Mutating a minibinder against a Pantoea winged helix-turn-helix protein

The target is a winged helix-turn-helix domain-containing protein from Pantoea sp. LMR881.

Target sequence: MDEVTSTHHCYRLNDLIEFCPFNKTLRSLVNAEAHTTLTAPAALCLKLLLEKHSEVVLQKEFYPYVWGKEGERTTTNTLYQNISLVRRGLSYIENDFGNVVQTIPRQGFKLDDALKVELIPGLELHTQLTVKNVINSQKNASLPLNFFFLKRRCL

Starting binder: NNNAIFAALAAGMSAEQRAARKQQLEQEFSFLRKEHERLEKELEAAEASGASPERLQRIDELTSEVEYLTDQVDNQLMILEREDREDEARDRLQ

Predicted complex (target, then binder):
């Protein structure tokens, strides 16, 4: 058993989009310049949907998964905002792709049954993780991803 | 049908018209989220007070409608964003 190999995996969606939960990235498999990064809550929403591909994920399942203990105080407003961010992130990479996230009335959300989901073993990022850990801890002053979302809201 | 009609309208909008419509849709999204929360609280209260099946069903139907409208707003925002990207791509190829 390969205990040393990848503990990070990515998803390929219809052979068009790669989603890597560990760094929250979406990128096009067709256009190398098309990529974006989701916020942590939005990335976790998408991860949960992918883990439960073919099933309805109930609204109540998102709260502890995405927000942990704080999920007890999290509202449907916050959940729907993050589902919208997932849809928009997907559609940014591939037009109309956000439509694969379907609202199931009075229950929750699911991924379209026609969506092809492939789990891809990620590369071992031992060296890159070490560099990222040092940079993140020493350069916490670098712009966080929510800064870009705040600028977007002001426009 | 509604999405196809909106896509046709969006294709005829200027960038300024799309920006204004996006701002309007963002406000509508926020309103719908508040209505959704209100309806969920109303359902909990109605269940706790033993409300009639007819009242519970009415609240459930209204909540489903708010969920549907929220999806429509999301779809329209994605269509407008697509038009912005297509304009940018077209300008680069000119």
């Amino acid at each position: 058993m390969d205990e040393v190999t990848s503990t990070h995996h990515c998803y390929r969606l219809n052979d068009l989009i790669e989603f890597c939960p560990f760094n929250k990235t979406l990128r096009s498999l067709v256009n190398a310049e098309a990529h974006t990064t989701l916020t942590a809550p939005a990335a976790l929403c998408l991860k949960l949907l992918l883990e439960k591909h073919s099933e309805v994920v109930l609204q109540k399942e998102f709260y502890p998964y995405v927000w942990g203990k704080e999920g007890e105080r999290t509202t449907t407003n916050t959940l729907y905002q993050n589902i919208s961010l997932v849809r928009r992130g997907l559609s940014y990479i591939e037009n109309d792709f956000g439509n694969v996230v379907q609202t199931i009335p009075r229950q929750g959300f699911k991924l379209d049954d026609a969506l092809k989901v492939e789990l891809i073993p990620g590369l071992e990022l031992h060296t890159q993780l070490t560099v990222k850990n040092v940079i993140n801890s020493q350069k916490n002053a670098s712009l966080p991803l929510n800064f870009f979302f705040l600028k977007r809201r002001c426009l | 049908n509604n999405n196809a009609i909106f896509a046709a309208l969006a294709a005829g909008m200027s960038a300024e018209q799309r920006a204004a419509r996006k701002q309007q849709l963002e406000q509508e999204f926020s309103f719908l989220r508040k209505e959704h929360e209100r309806l969920e609280k109303e359902l909990e209260a109605a269940e706790a007070s033993g409300a009639s099946p007819e009242r519970l069903q009415r609240i459930d139907e209204l909540t489903s409608e708010v969920e549907y409208l929220t999806d429509q707003v999301d779809n329209q925002l994605m269509i407008l964003e697509r038009e912005d990207r297509e304009d940018e791509a077209r300008d680069r190829l000119q």

The structures and binding outcomes here are all predictions, with no experimental measurements behind them.

The first step changes the binder's serine 30 to glutamine, methionine 78 to isoleucine and glutamate 86 to isoleucine. Ser30 has no stable partner, Met78 rests against the target's Arg87 and Ser91, and Glu86 grazes its Asn95. Predicted binding is reduced, so the starting design stays. The binder shifts, with Gln30 brushing target Gln81, Ile78 adding target Arg88 to its contacts and Ile86 losing touch. These small differences don't explain the loss.

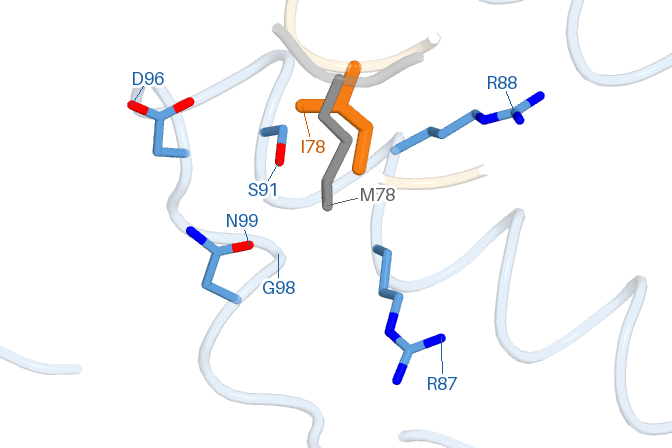
Methionine 78 to isoleucine near target Arg87, Arg88 and Ser91, with the old side chain gray, the new one orange and target residues blue. Here and below, any dashes link polar atoms that lie close in one sampled model; a bond that most other predictions lack is treated as absent in the text.

Next come glutamate 26 to glutamine, aspartate 60 to glycine and methionine 78 to leucine. Glu26 and Asp60 form salt bridges with target Arg88 and Arg106 respectively, while Met78 lies on target Arg87 and Ser91. Predicted binding is essentially unchanged, and the mutations are dropped. Both bridges go, Leu78 trades Ser91 for Arg88, and binder Leu77 slips off that arginine. A new hydrogen bond from binder Glu67 to target Gln59 may offset some of this.

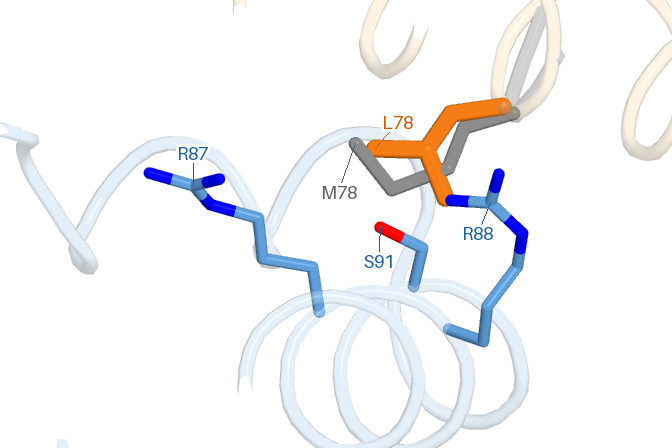
Methionine 78 to leucine beside target Arg87, Arg88 and Ser91, with the old binder overlaid on the new pose.

Step three changes arginine 33 to leucine in the binder's second helix, where Arg33 lies against target Asn77 and Tyr80. This variant is predicted to bind more tightly and becomes the best design so far. Leu33 keeps both contacts and adds target Gln81, while binder His36 gains target Thr76. The arginine had no salt bridge to the target, so leucine probably supplies the packing without bringing a positive charge to an arginine-rich surface.

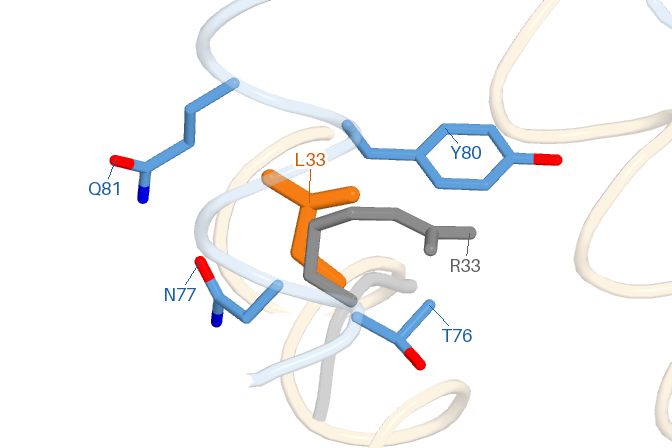
Arginine 33 to leucine among target Thr76, Asn77, Tyr80 and Gln81.

With Leu33 in place, step four changes aspartate 71 to isoleucine in the third helix. Asp71 makes a salt bridge to target Arg87 and a hydrogen bond to target Thr103. Predicted binding is sharply reduced, and the aspartate stays. Ile71 still touches Thr103, but its hydrocarbon side chain can make neither polar interaction. Binder Ser64 and Glu67 also lose their packing against target Arg106, and Glu67 its salt bridge, suggesting that Asp71 helps seat this whole stretch of helix.

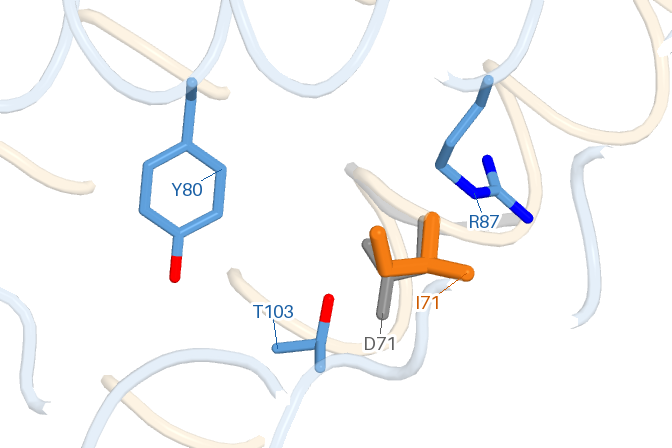
Aspartate 71 to isoleucine with target Tyr80, Arg87 and Thr103.

Step five combines glutamate 26 to arginine, glutamate 37 to glutamine and glutamate 67 to aspartate. Glu26 pairs with target Arg88, Glu37 touches target Thr75, and Glu67 holds target Arg106 through packing, a salt bridge and a hydrogen bond to its backbone. The result is predicted to bind much more weakly and is discarded. Arg26 finds no partner, and Gln37 only skims the target. Asp67 keeps the backbone bond and contacts target Tyr80 and Pro105, but loses the salt bridge. Its shorter reach and the charge reversal near Arg88 could both contribute.

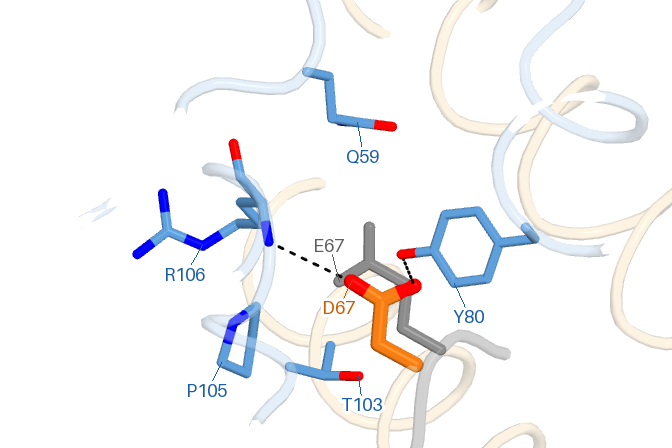
Glutamate 67 to aspartate near target Tyr80, Pro105 and Arg106.

In step six the mutations are lysine 34 to serine, histidine 36 to glutamate and arginine 85 to tyrosine. Lys34 grazes target Asn77, and His36 sits against target Thr76 and Tyr80. Arg85 lies on the target's Tyr92 and hydrogen-bonds to its Asn95 and Ser91 backbone. Predicted binding is greatly reduced, so none is kept. Ser34 still grazes Asn77, Glu36 retains only Tyr80, and Tyr85 only Tyr92. The missing hydrogen bonds may matter, as may the accompanying loss of the bridge from binder Glu67 to target Arg106.

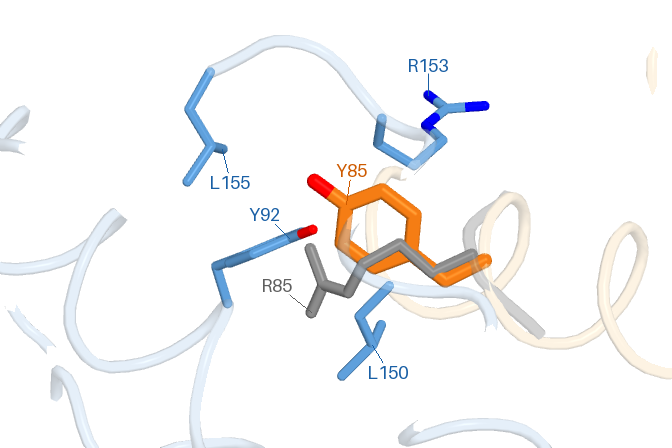
Arginine 85 to tyrosine with target Tyr92, Leu150, Arg153 and Leu155, the old binder superimposed on the new pose.

Step seven is phenylalanine 29 to leucine, at a second-helix position that rests on target Ser84. This single mutation is predicted to make the design bind far more weakly, and Phe29 is retained. Leu29 loses Ser84 and only brushes target Arg88. Both side chains are hydrophobic, so the ring's size and flat shape are probably what count.

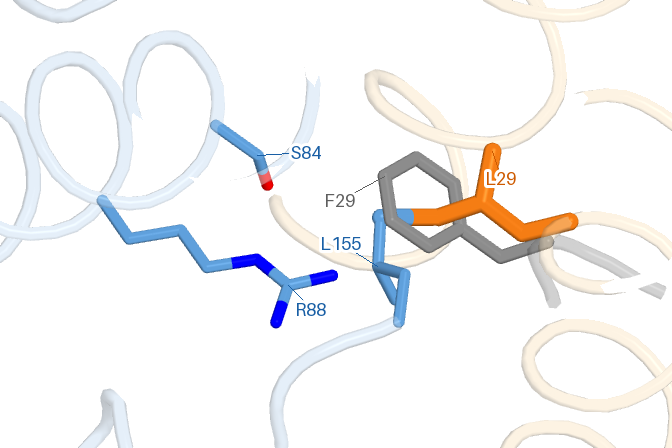
Phenylalanine 29 to leucine near target Ser84, Arg88 and Leu155.

Step eight brings lysine 34 to asparagine, aspartate 74 to leucine and methionine 78 to isoleucine. Lys34 has only its light contact with target Asn77. Asp74 hydrogen-bonds to target Ser84 and pairs with target Arg88, while Met78 now lies against target Arg87 and Arg88. Predicted binding is improved, and all three join Leu33 in the best design so far. In a shifted pose, Asn34 hydrogen-bonds to Asn77, Leu74 covers Ser84 and both arginines, and Ile78 keeps the methionine's partners. Arginine has a long hydrocarbon stem, so a well-fitting aliphatic group can plausibly replace a salt bridge. No mutation can take the credit alone, and Ile78 also appears in the unsuccessful first step.

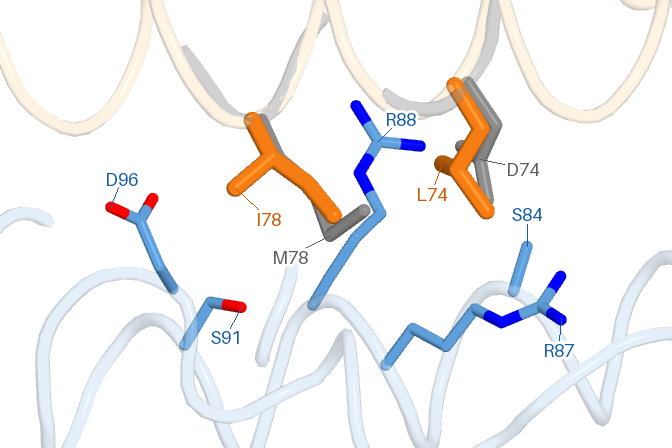
Aspartate 74 to leucine and methionine 78 to isoleucine with target Ser84, Arg87, Arg88 and Ser91.

From there, step nine changes leucine 43 to valine, glutamate 67 to methionine and glutamate 88 to aspartate. Leu43 brushes target Arg106, Glu67 grips the same arginine, and binder Glu88 has no lasting contact. The variant is predicted to bind much more weakly and is set aside. Met67 settles against target Tyr80 and Pro105, while Val43 and Asp88 have no stable partners. Binder Glu40, Thr63 and Ser64 also let go of Arg106. Removing the charge at 67 is the likeliest cause, though it is not tested alone.

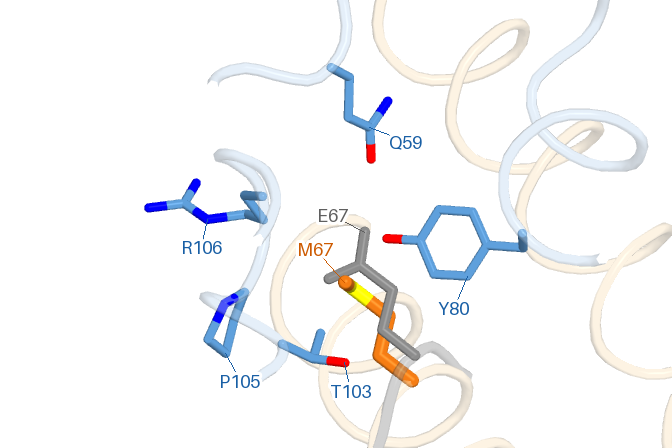
Glutamate 67 to methionine among target Tyr80, Pro105 and Arg106.

Step ten changes arginine 92 to phenylalanine near the binder's C-terminus, where the arginine makes no consistent contact. This leaves predicted binding about the same, and Arg92 stays. The pose moves, but Phe92 also finds no partner, so the ring presumably has nothing to contribute.

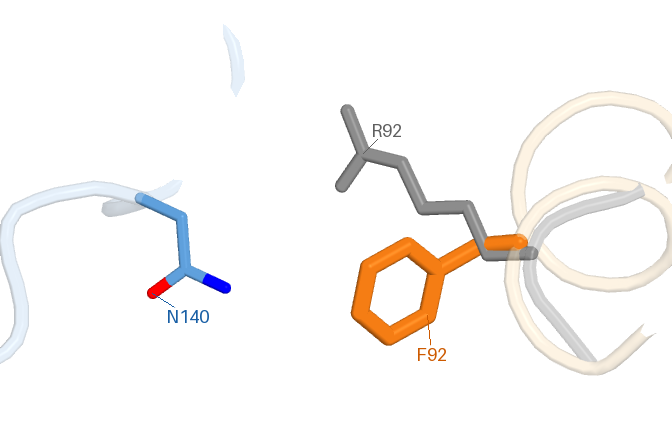
Arginine 92 to phenylalanine with target Asn140, the old binder overlaid on the new pose.

Leucine 77 to valine follows, shortening a binder side chain that leans on target Arg88. Predicted binding is effectively unchanged, and Leu77 is kept. Val77 only just reaches the arginine, and the shifted pose brings the positive charge of binder Lys22 near it. Full packing at 77 seems to be dispensable.

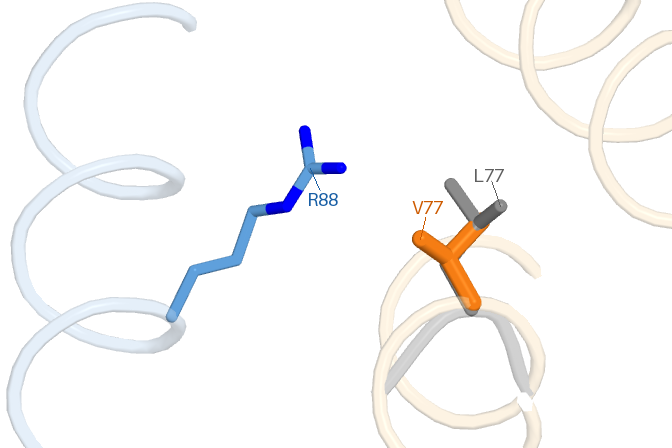
Leucine 77 to valine beside target Arg88.

Step twelve combines lysine 22 to arginine, glutamate 37 to serine and leucine 74 to phenylalanine. Lys22 has no regular partner, Glu37 touches target Thr75, and Leu74 covers target Ser84, Arg87 and Arg88. There is a large reduction in predicted binding, and the set is rejected. Arg22 stays unengaged, and Ser37 exchanges Thr75 for a hydrogen bond to the backbone of target Asn77. Phe74 keeps the leucine's partners, but the binder moves and its Ile78 comes off Arg87. The ring may be too bulky, although the change at 37 could also be responsible.

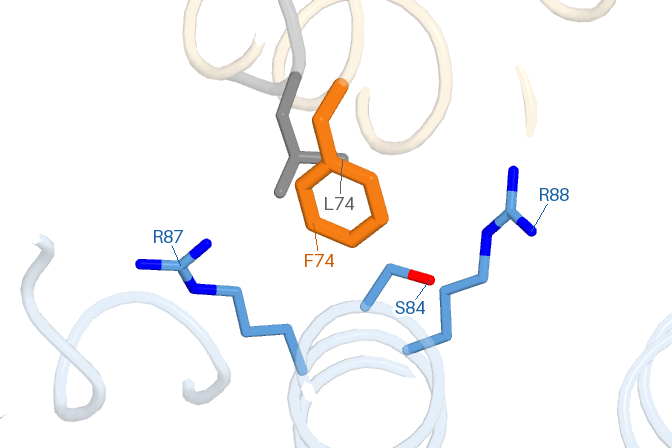
Leucine 74 to phenylalanine with target Ser84, Arg87 and Arg88.

Step thirteen makes three mutations in the third helix: glutamate 67 to proline, leucine 74 to lysine and isoleucine 78 to methionine. Glu67 holds target Arg106, while Leu74 and Ile78 share target Arg87 and Arg88. Predicted binding is severely reduced, and none is carried forward. The binder cannot be placed reliably, so its new contacts are unknown. On general grounds, proline would remove the salt bridge and disturb the helix, and lysine would put a positive charge beside two arginines.

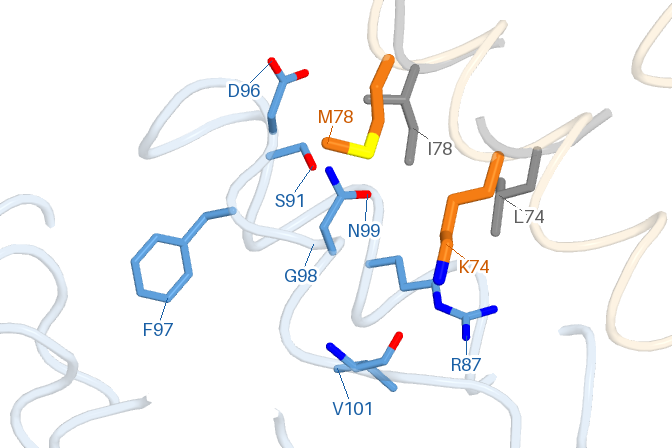
Leucine 74 to lysine and isoleucine 78 to methionine near target Arg87, Ser91 and Asp96, with the variant superimposed on the earlier design's pose.

Next are glutamate 16 to alanine, threonine 70 to leucine and arginine 82 to glutamine. Glu16 has no stable contact, Thr70 skims target Tyr80, and Arg82 touches the target's Asn95 and forms a salt bridge with its Asp96. Predicted binding hardly changes, so the best design so far stands. Ala16 remains free, Leu70 rests on Tyr80, and Gln82 hydrogen-bonds to the side chain and backbone of Asp96. Binder Glu86 takes over from Arg85 in bonding to target Asn95. Gains and losses may roughly cancel.

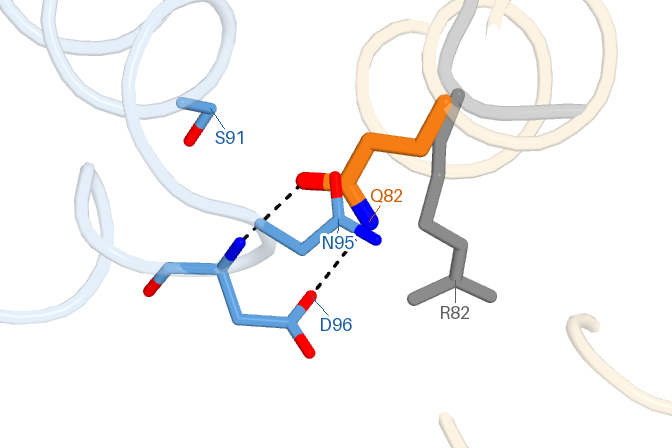
Arginine 82 to glutamine with target Ser91, Asn95 and Asp96.

Step fifteen changes the binder's glutamate 88 to arginine, at a position without a persistent target contact. Predicted binding is about unchanged, and the glutamate stays. The pose shifts, but the new arginine has no partner either, which probably explains why the reversed charge is tolerated.

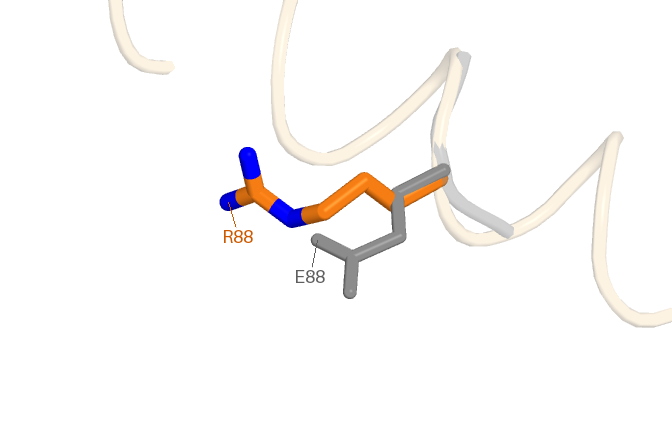
Glutamate 88 to arginine, with the old binder overlaid on the new pose and no target residue near enough to draw.

The best design overall comes from step eight and is predicted to bind far more tightly than the start, with a confidently modelled interface. It carries arginine 33 to leucine, lysine 34 to asparagine, aspartate 74 to leucine and methionine 78 to isoleucine.

Final binder: NNNAIFAALAAGMSAEQRAARKQQLEQEFSFLLNEHERLEKELEAAEASGASPERLQRIDELTSEVEYLTDQVLNQLIILEREDREDEARDRLQ

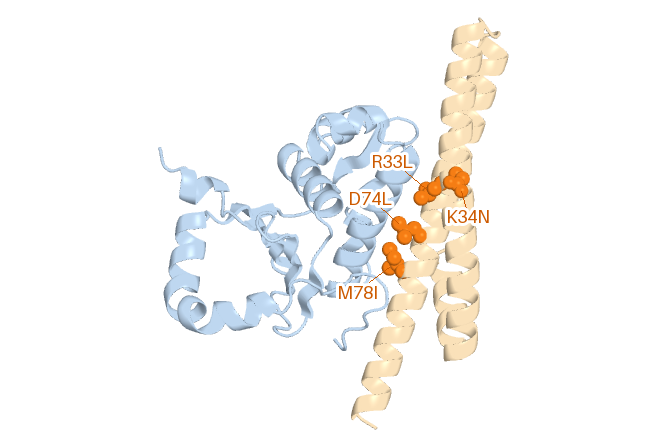
The final complex, with the target pale blue, the binder pale orange and side chains that differ from the start as orange spheres.

Against this target, the predictions favor a binder that meets the arginines with both acids and aliphatic packing. They favor glutamate at binder position 67 for target Arg106, and aspartate at 71 for target Arg87 and Thr103. Leu74 and Ile78 against target Arg87 and Arg88 are favored as a set with Asn34, which hydrogen-bonds to target Asn77. The second helix does best with phenylalanine at 29 on target Ser84, and leucine at 33 against target Asn77, Tyr80 and Gln81. Binder His36 and Arg85 look worth keeping, though neither is tested alone, whereas positions 77, 88 and 92 tolerate the single mutations tried.

The predictions argue most directly against leucine at 29 and isoleucine at 71. With less certainty, because the mutations come in groups, they also argue against shortening or neutralizing Glu67, putting an aromatic ring at 74, or placing a positive charge at 26 or 74, facing the target's arginines.